# Shaping a minibinder for a bacterial CYTH domain

The starting design is a 68-residue minibinder with three helices and no reliably predicted position on its target, a bacterial CYTH domain-containing protein.

Target: MALEIERKFLVVDQSFKGAATSVVDMRQGYLSRDADAVVRVRIAGDRAFLTVKTRNRGCVRNEFEYEVSVADADAMLSACRGLVIEKTRYVVPFGGFCWEVDVFHGSLDGVIVAEIEIPKADTQFPLPPFVGEEVTGKSEYYNSNIHLLAK

Starting design: QRPSALDWDLGREIFLRALERAKNEEELRQLFLEERDERIGFRNDDDYEDAEIAFENVLREWREENGQ

Modelled complex:
């Protein structure tokens, strides 16, 4: 199993918008956060996905993902009780790497986070000019705490 | 069908160790997340979300077992 390692940064300006090669509107929420069946709905552009994670036994994982219609996903998101994350993802190629800059909306308006996925923990990568302080591992920049950044 | 990466047995172990040290629920949550990060490593947003969800569920189960 290949590990996906993500580094997370604040941004210092909005120049990423002019450098982006892809812009995708995203909405996601949970229909269930129950241990027996975690159910997530995500709309990403014109595609939507339903992900079910069931309680695993030991090291065995049970995750199921199905593409669903955007209409069905939108209806499912309307049934979510908790926070529905709304963000726009800008995909920015730089220095042979692919950066994802997420601009959050709604209750999280004003929050912007840049992310890069690397194959190994010690991978070296150049920093785009819009990238600022690294915040990898700082809990306030992850979904459940990100509201603390928006006032 | 693909297996998911969510280790509930480890989550319960970490929770019980954090419970011995924590003075309140917020500290319990912080201690849980810190030890999970020390043991497994923090790789991406999905891993972090799984840890938060695991904490929520282990806490609920513990409360139900102890007459919440």
């Amino acid at each position: 199993m290949a590990l996906e390692i993500e580094r997370k940064f604040l941004v210092v300006d909005q120049s990423f918008k002019g450098a982006a090669t892809s812009v995708v509107d995203m909405r996601q929420g949970y229909l269930s956060r129950d241990a027996d069946a975690v159910v997530r709905v995500r709309i990403a552009g014109d595609r939507a996905f339903l992900t079910v994670k069931t309680r695993n036994r030991g090291c065995v994982r049970n995750e199921f993902e199905y593409e669903v219609s955007v209409a069905d996903a939108d209806a499912m998101l309307s049934a979510c009780r908790g926070l529905v994350i709304e963000k726009t993802r800008y995909v920015v190629p730089f220095g042979g790497f692919c950066w994802e800059v997420d601009v959050f909306h709604g209750s999280l308006d004003g929050v912007i986070v840049a992310e890069i996925e690397i194959p190994k923990a010690d991978t070296q990568f150049p920093l785009p000019p819009f990238v600022g302080e690294e915040v990898t591992g700082k809990s306030e920049y992850y979904n459940s705490n990100i509201h603390l950044l928006a006032k | 069908q693909r297996p998911s990466a969510l280790d509930w047995d480890l989550g319960r172990e970490i929770f019980l160790r954090a419970l011995e040290r924590a003075k309140n629920e917020e500290e319990l949550r912080q201690l849980f997340l810190e030890e999970r990060d020390e043991r497994i490593g923090f790789r991406n947003d999905d891993d972090y979300e799984d840890a938060e969800i695991a904490f929520e569920n282990v806490l609920r189960e513990w409360r139900e077992e102890n007459g919440q």

Every structure and effect here comes from comparing computed complexes, not from measurement. Each mutant is made from, and compared with, the baseline: the best design so far. Mutations always refer to the binder.

## 1. L6A+W8E

How would L6A+W8E change the binder's engagement with the target? It weakens predicted engagement. The mutations remove hydrophobic bulk from the opening loop and helix 1, but neither design docks reliably, so no contact explains the loss.

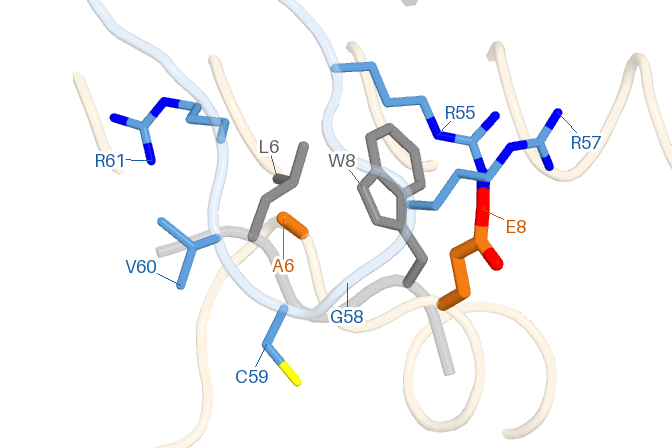
L6A+W8E near target R55, R57 and R61, with the old binder overlaid on the new pose, old side chains gray, new ones orange and target residues blue. In every panel, a dashed line is a polar contact in that particular model; the text counts only contacts that most of the models share.

## 2. Q1S+E61T

What would you expect Q1S+E61T to do to binding strength? Probably weaken it. The first residue shrinks and helix 3 loses a negative charge, while the binder's placement stays uncertain.

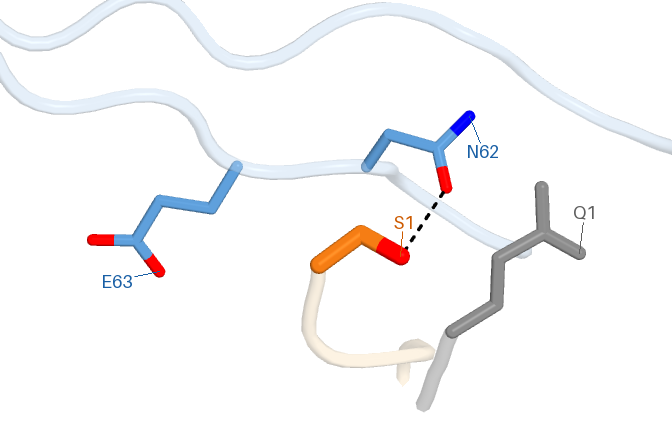
Q1S near target N62 and E63, with the old binder overlaid on the new pose.

## 3. S4E+I53E

Is S4E+I53E likely to gain or lose affinity? It is predicted to lose affinity. Acids replace a small loop residue and a hydrophobic one in helix 3. With no settled pose, the cause is unclear.

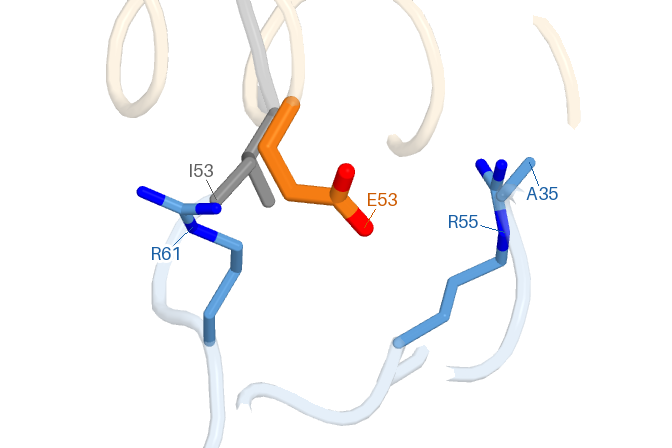
I53E near target A35, R55 and R61, with the old binder overlaid on the new pose.

## 4. R2Y+A5Q+R43W+Y48H

What's the likely effect of R2Y+A5Q+R43W+Y48H? A predicted loss in binding. Two loop arginines turn aromatic, a loop alanine turns polar and a helix 3 tyrosine shrinks. No dependable interface emerges.

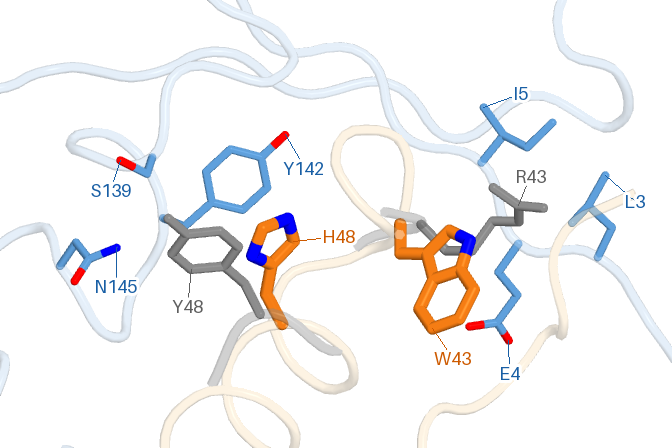
R43W and Y48H with target E4, I5, Y142 and N145.

## 5. Q1E+A5E+N44T+E52K

How would Q1E+A5E+N44T+E52K alter engagement? Modelled engagement weakens. The opening loop gains two acids, the loop before helix 3 gains a branched side chain, and one charge on that helix reverses. Docking remains too uncertain to say which matters.

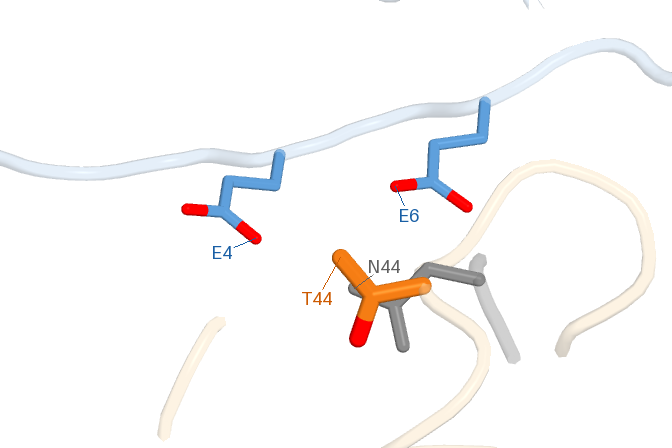
N44T with target E4 and E6.

## 6. D50S+I53V

What should D50S+I53V do to binding strength, if anything? It is expected to weaken it. Both helix 3 side chains get smaller and one loses its charge, again without a trustworthy pose.

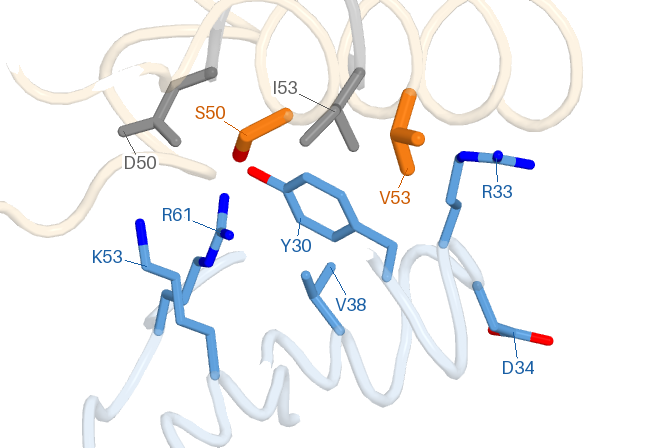
D50S+I53V with target Y30, R33, V38 and K53.

## 7. S4R+D7Q

Would S4R+D7Q gain or lose affinity? It loses predicted affinity. The opening loop becomes more positive, but the binder still has no clear seat from which to read a reason.

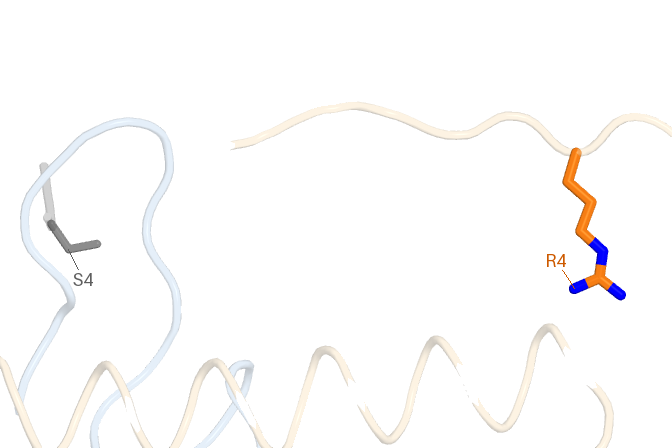
S4R, with the old binder overlaid on the new pose and no target residue close enough to draw.

## 8. S4R+N44E+E49F+R60L

What is S4R+N44E+E49F+R60L likely to do? The prediction is a loss in binding. Two loop positions acquire charges, and two charged residues of helix 3 turn hydrophobic. The pose is unresolved, and the starting design remains the baseline.

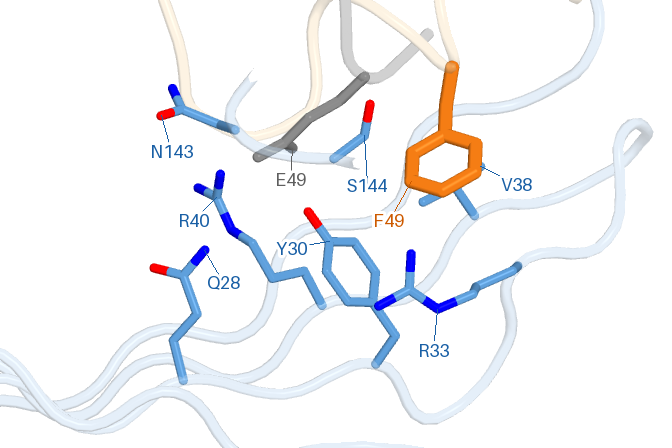
E49F with target Y30, R40, N143 and S144.

## 9. E49D+A54L

How would E49D+A54L change engagement? It strengthens predicted engagement and becomes the baseline.

The binder now docks convincingly. In helix 3, D49 hydrogen-bonds to target N143 and the backbone of target S144. Aspartate is one carbon shorter than glutamate, which may place its carboxylate better against this polar loop. Binder L54 makes no lasting target contact, though it could support the fold. The two mutations share the credit.

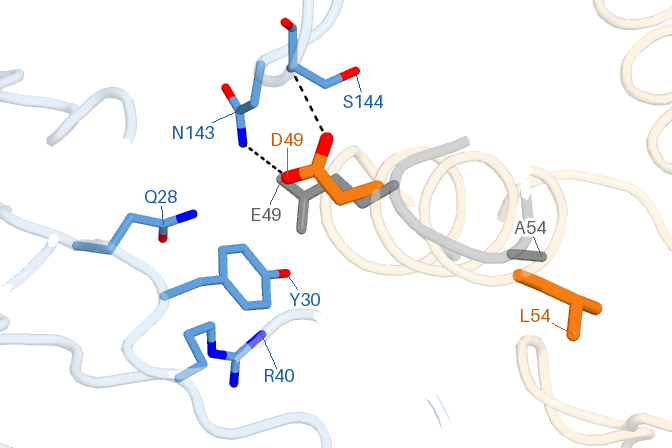
E49D+A54L with target Y30, R40, N143 and S144.

## 10. R43Y+N57S

What would you expect from R43Y+N57S? Much weaker predicted binding.

In the baseline, the binder's loop residue R43 rests against target E4. N57, in helix 3, hydrogen-bonds to the backbone of target R33 and A35 and lies against target D34 and A35. The mutant has no dependable pose, and the pair cannot show which mutation is responsible.

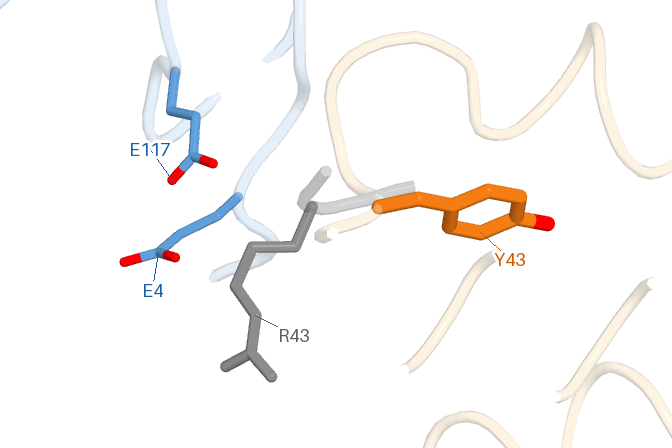
R43Y near target E4 and E117, with the mutant overlaid on the earlier pose.

## 11. A5P+R36M+A51S+N57S

Is A5P+R36M+A51S+N57S likely to gain or lose affinity? It makes a large predicted gain, and all four mutations enter the baseline.

Binder S57 keeps the packing and backbone hydrogen bond with target A35 but gives up asparagine's contacts with target R33 and D34. Positions 36 and 51, in helices 2 and 3, stay clear of the target. Binder E61 loses a salt bridge to target R55.

The new contacts are in the opening loop. Binder P5 grazes target R61, which alanine did not, S4 forms a backbone hydrogen bond with target G58, and L6 and D7 settle against target N56 and R57, respectively. Proline may stiffen the loop in a useful shape, although its effect is not isolated.

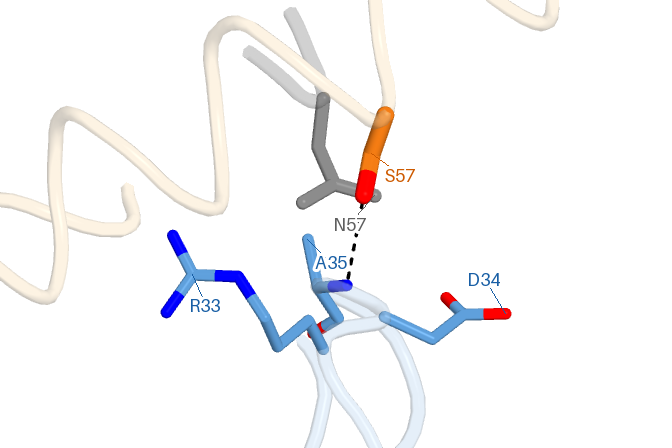
N57S with target R33, D34 and A35.

## 12. L19K+R43Y

What's the likely effect of L19K+R43Y? No real change in predicted binding, so the baseline stays.

Position 19, in helix 1, is away from the target either way. Binder Y43 loses arginine's salt bridge to target E4 but still lies against target E4 and I5 and pairs its backbone with target E6. Elsewhere, binder L6 reaches target A35, while W8 and D45 lose backbone hydrogen bonds. The salt bridge appears dispensable here. R43Y and N57S now coexist, so their cost in mutant 10 seems to depend on the surrounding sequence.

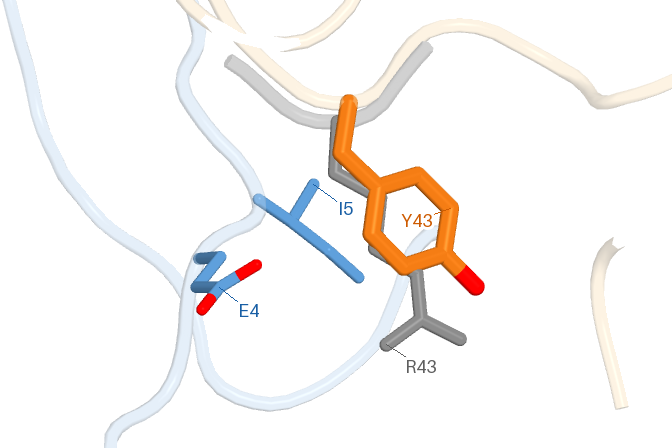
R43Y with target E4 and I5.

## 13. R2K+L54F

How would R2K+L54F affect engagement? It greatly weakens modelled engagement.

Binder R2 sits near the similarly charged target R61, whereas K2 makes no consistent contact. F54, like leucine, only brushes target A35. Binder E61 regains its salt bridge to target R55, but S4 loses its hold on target N56, G58 and R61. That loosening of the opening loop may explain the drop, though either mutation could cause it.

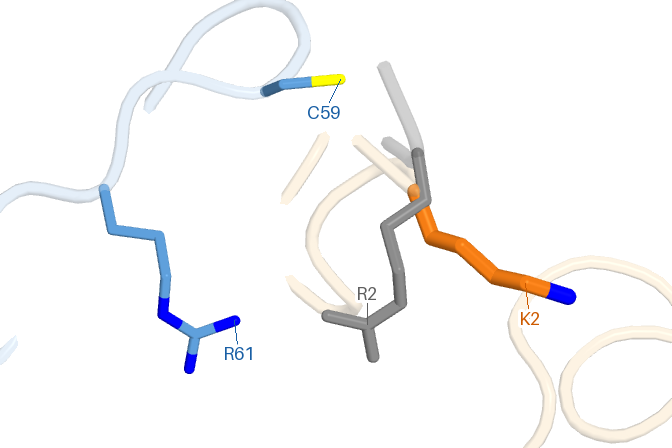
R2K with target C59 and R61.

## 14. D7M+L54I

What should D7M+L54I do to binding strength? It is predicted to weaken it sharply.

Baseline D7 lies against target R57 and G58 and hydrogen-bonds to the G58 backbone, a job methionine's side chain is poorly suited to. Binder L54 hardly meets target A35, but isoleucine branches nearer the backbone and may suit the helix less well. The mutant no longer docks reliably. Both replacements of L54 accompany large losses, though neither is tested alone.

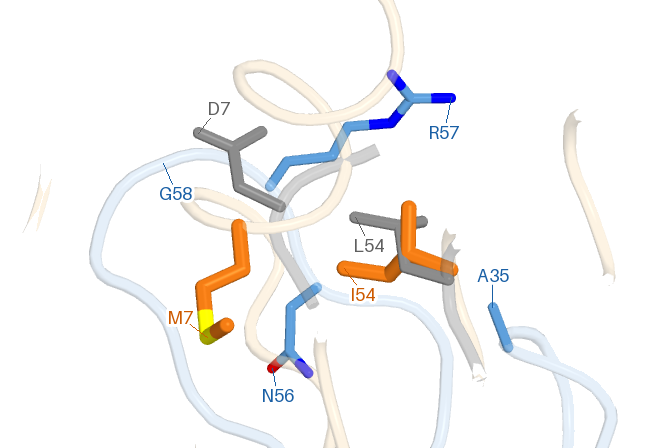
D7M+L54I near target A35, N56, R57 and G58, with the mutant overlaid on the earlier pose.

## 15. E52V+E61R

Would E52V+E61R gain or lose affinity? It gains predicted affinity and becomes the baseline.

These helix 3 positions explain little directly. V52, like glutamate, only skims target R33 and S144. Binder E61 had no steady contact, and its replacement sits near target R55, positive beside positive.

The benefit may come from a shift elsewhere. Binder L6 gains packing with target A35, Y48 trades target S139 for S144, and D45 hydrogen-bonds to the backbone of target N143. In exchange, binder D46 loses a salt bridge to target R42, and D49 its hydrogen bond to target N143.

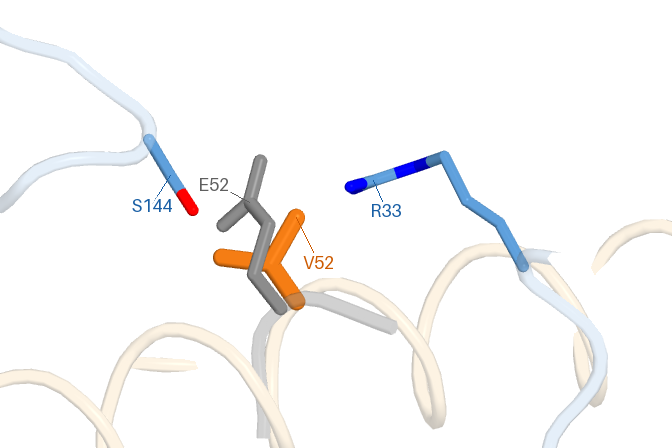
E52V with target R33 and S144.

## 16. N44S+E56Q

What is N44S+E56Q likely to do? The prediction is a loss in binding, so the baseline stays.

In the binder's loop, S44 still touches target E6 but lacks asparagine's hydrogen bond to the backbone of target E4. In helix 3, neutral Q56 loses glutamate's salt bridge to target R33. A new bridge from binder R60 to target D34 apparently does not compensate.

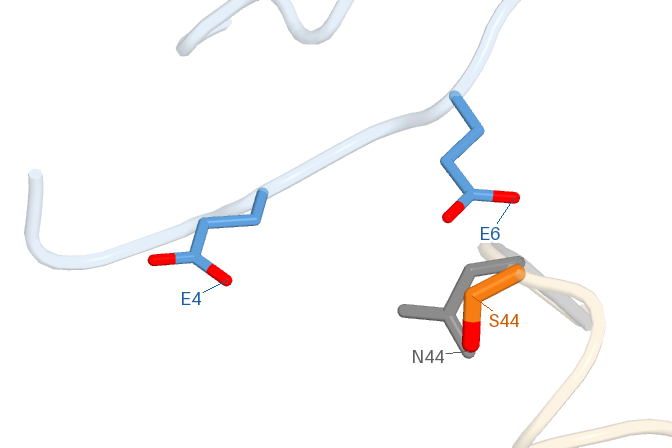
N44S with target E4 and E6.

## The best design overall

Mutant 15 carries A5P+R36M+E49D+A51S+E52V+A54L+N57S+E61R. It has a confidently modelled interface and far better predicted binding than the start.

Final design: QRPSPLDWDLGREIFLRALERAKNEEELRQLFLEEMDERIGFRNDDDYDDSVILFESVLRRWREENGQ

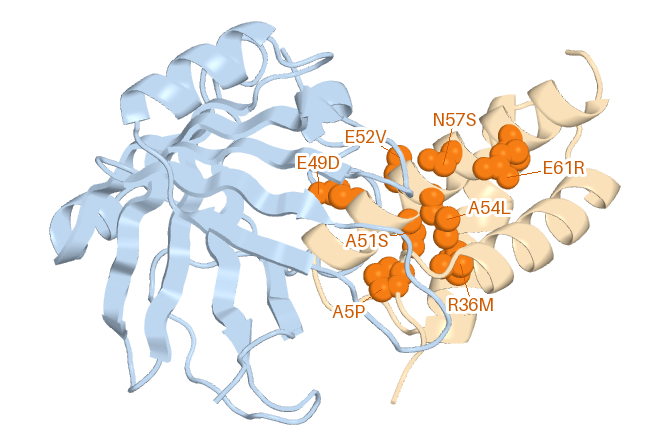
The whole final complex, with the target pale blue, the binder pale orange and side chains that differ from the start as orange spheres.

## What this target wants from a binder

The predictions favor an opening segment that grips the target loop from R55 to R61. Binder S4 and D7 supply short, hydrogen-bonding side chains, L6 and W8 supply hydrophobic packing around target A35, and D9 forms a salt bridge with target R57. Proline at binder position 5 accompanies this grip.

At binder positions 43 and 44, the models favor backbone pairing with target E6 and an asparagine that reaches the backbone of target E4. Position 43 can tolerate tyrosine in a well-seated design.

On helix 3, they favor acids facing the target's basic residues: D45 with target K8, D46 with R40, D50 with K53 and E56 with R33. Binder Y48 lies along target Y142, S144 and N145, while a short acid at 49 hydrogen-bonds to target S144. Hydrophobic I53 fits against target Y30 and V38, and small, polar S57 meets target A35.

The predictions argue against loosening the opening loop, replacing binder D7 or L54, or giving up the polar contacts of N44 and E56 together. Because every mutant combines mutations, these preferences are inferences about individual positions.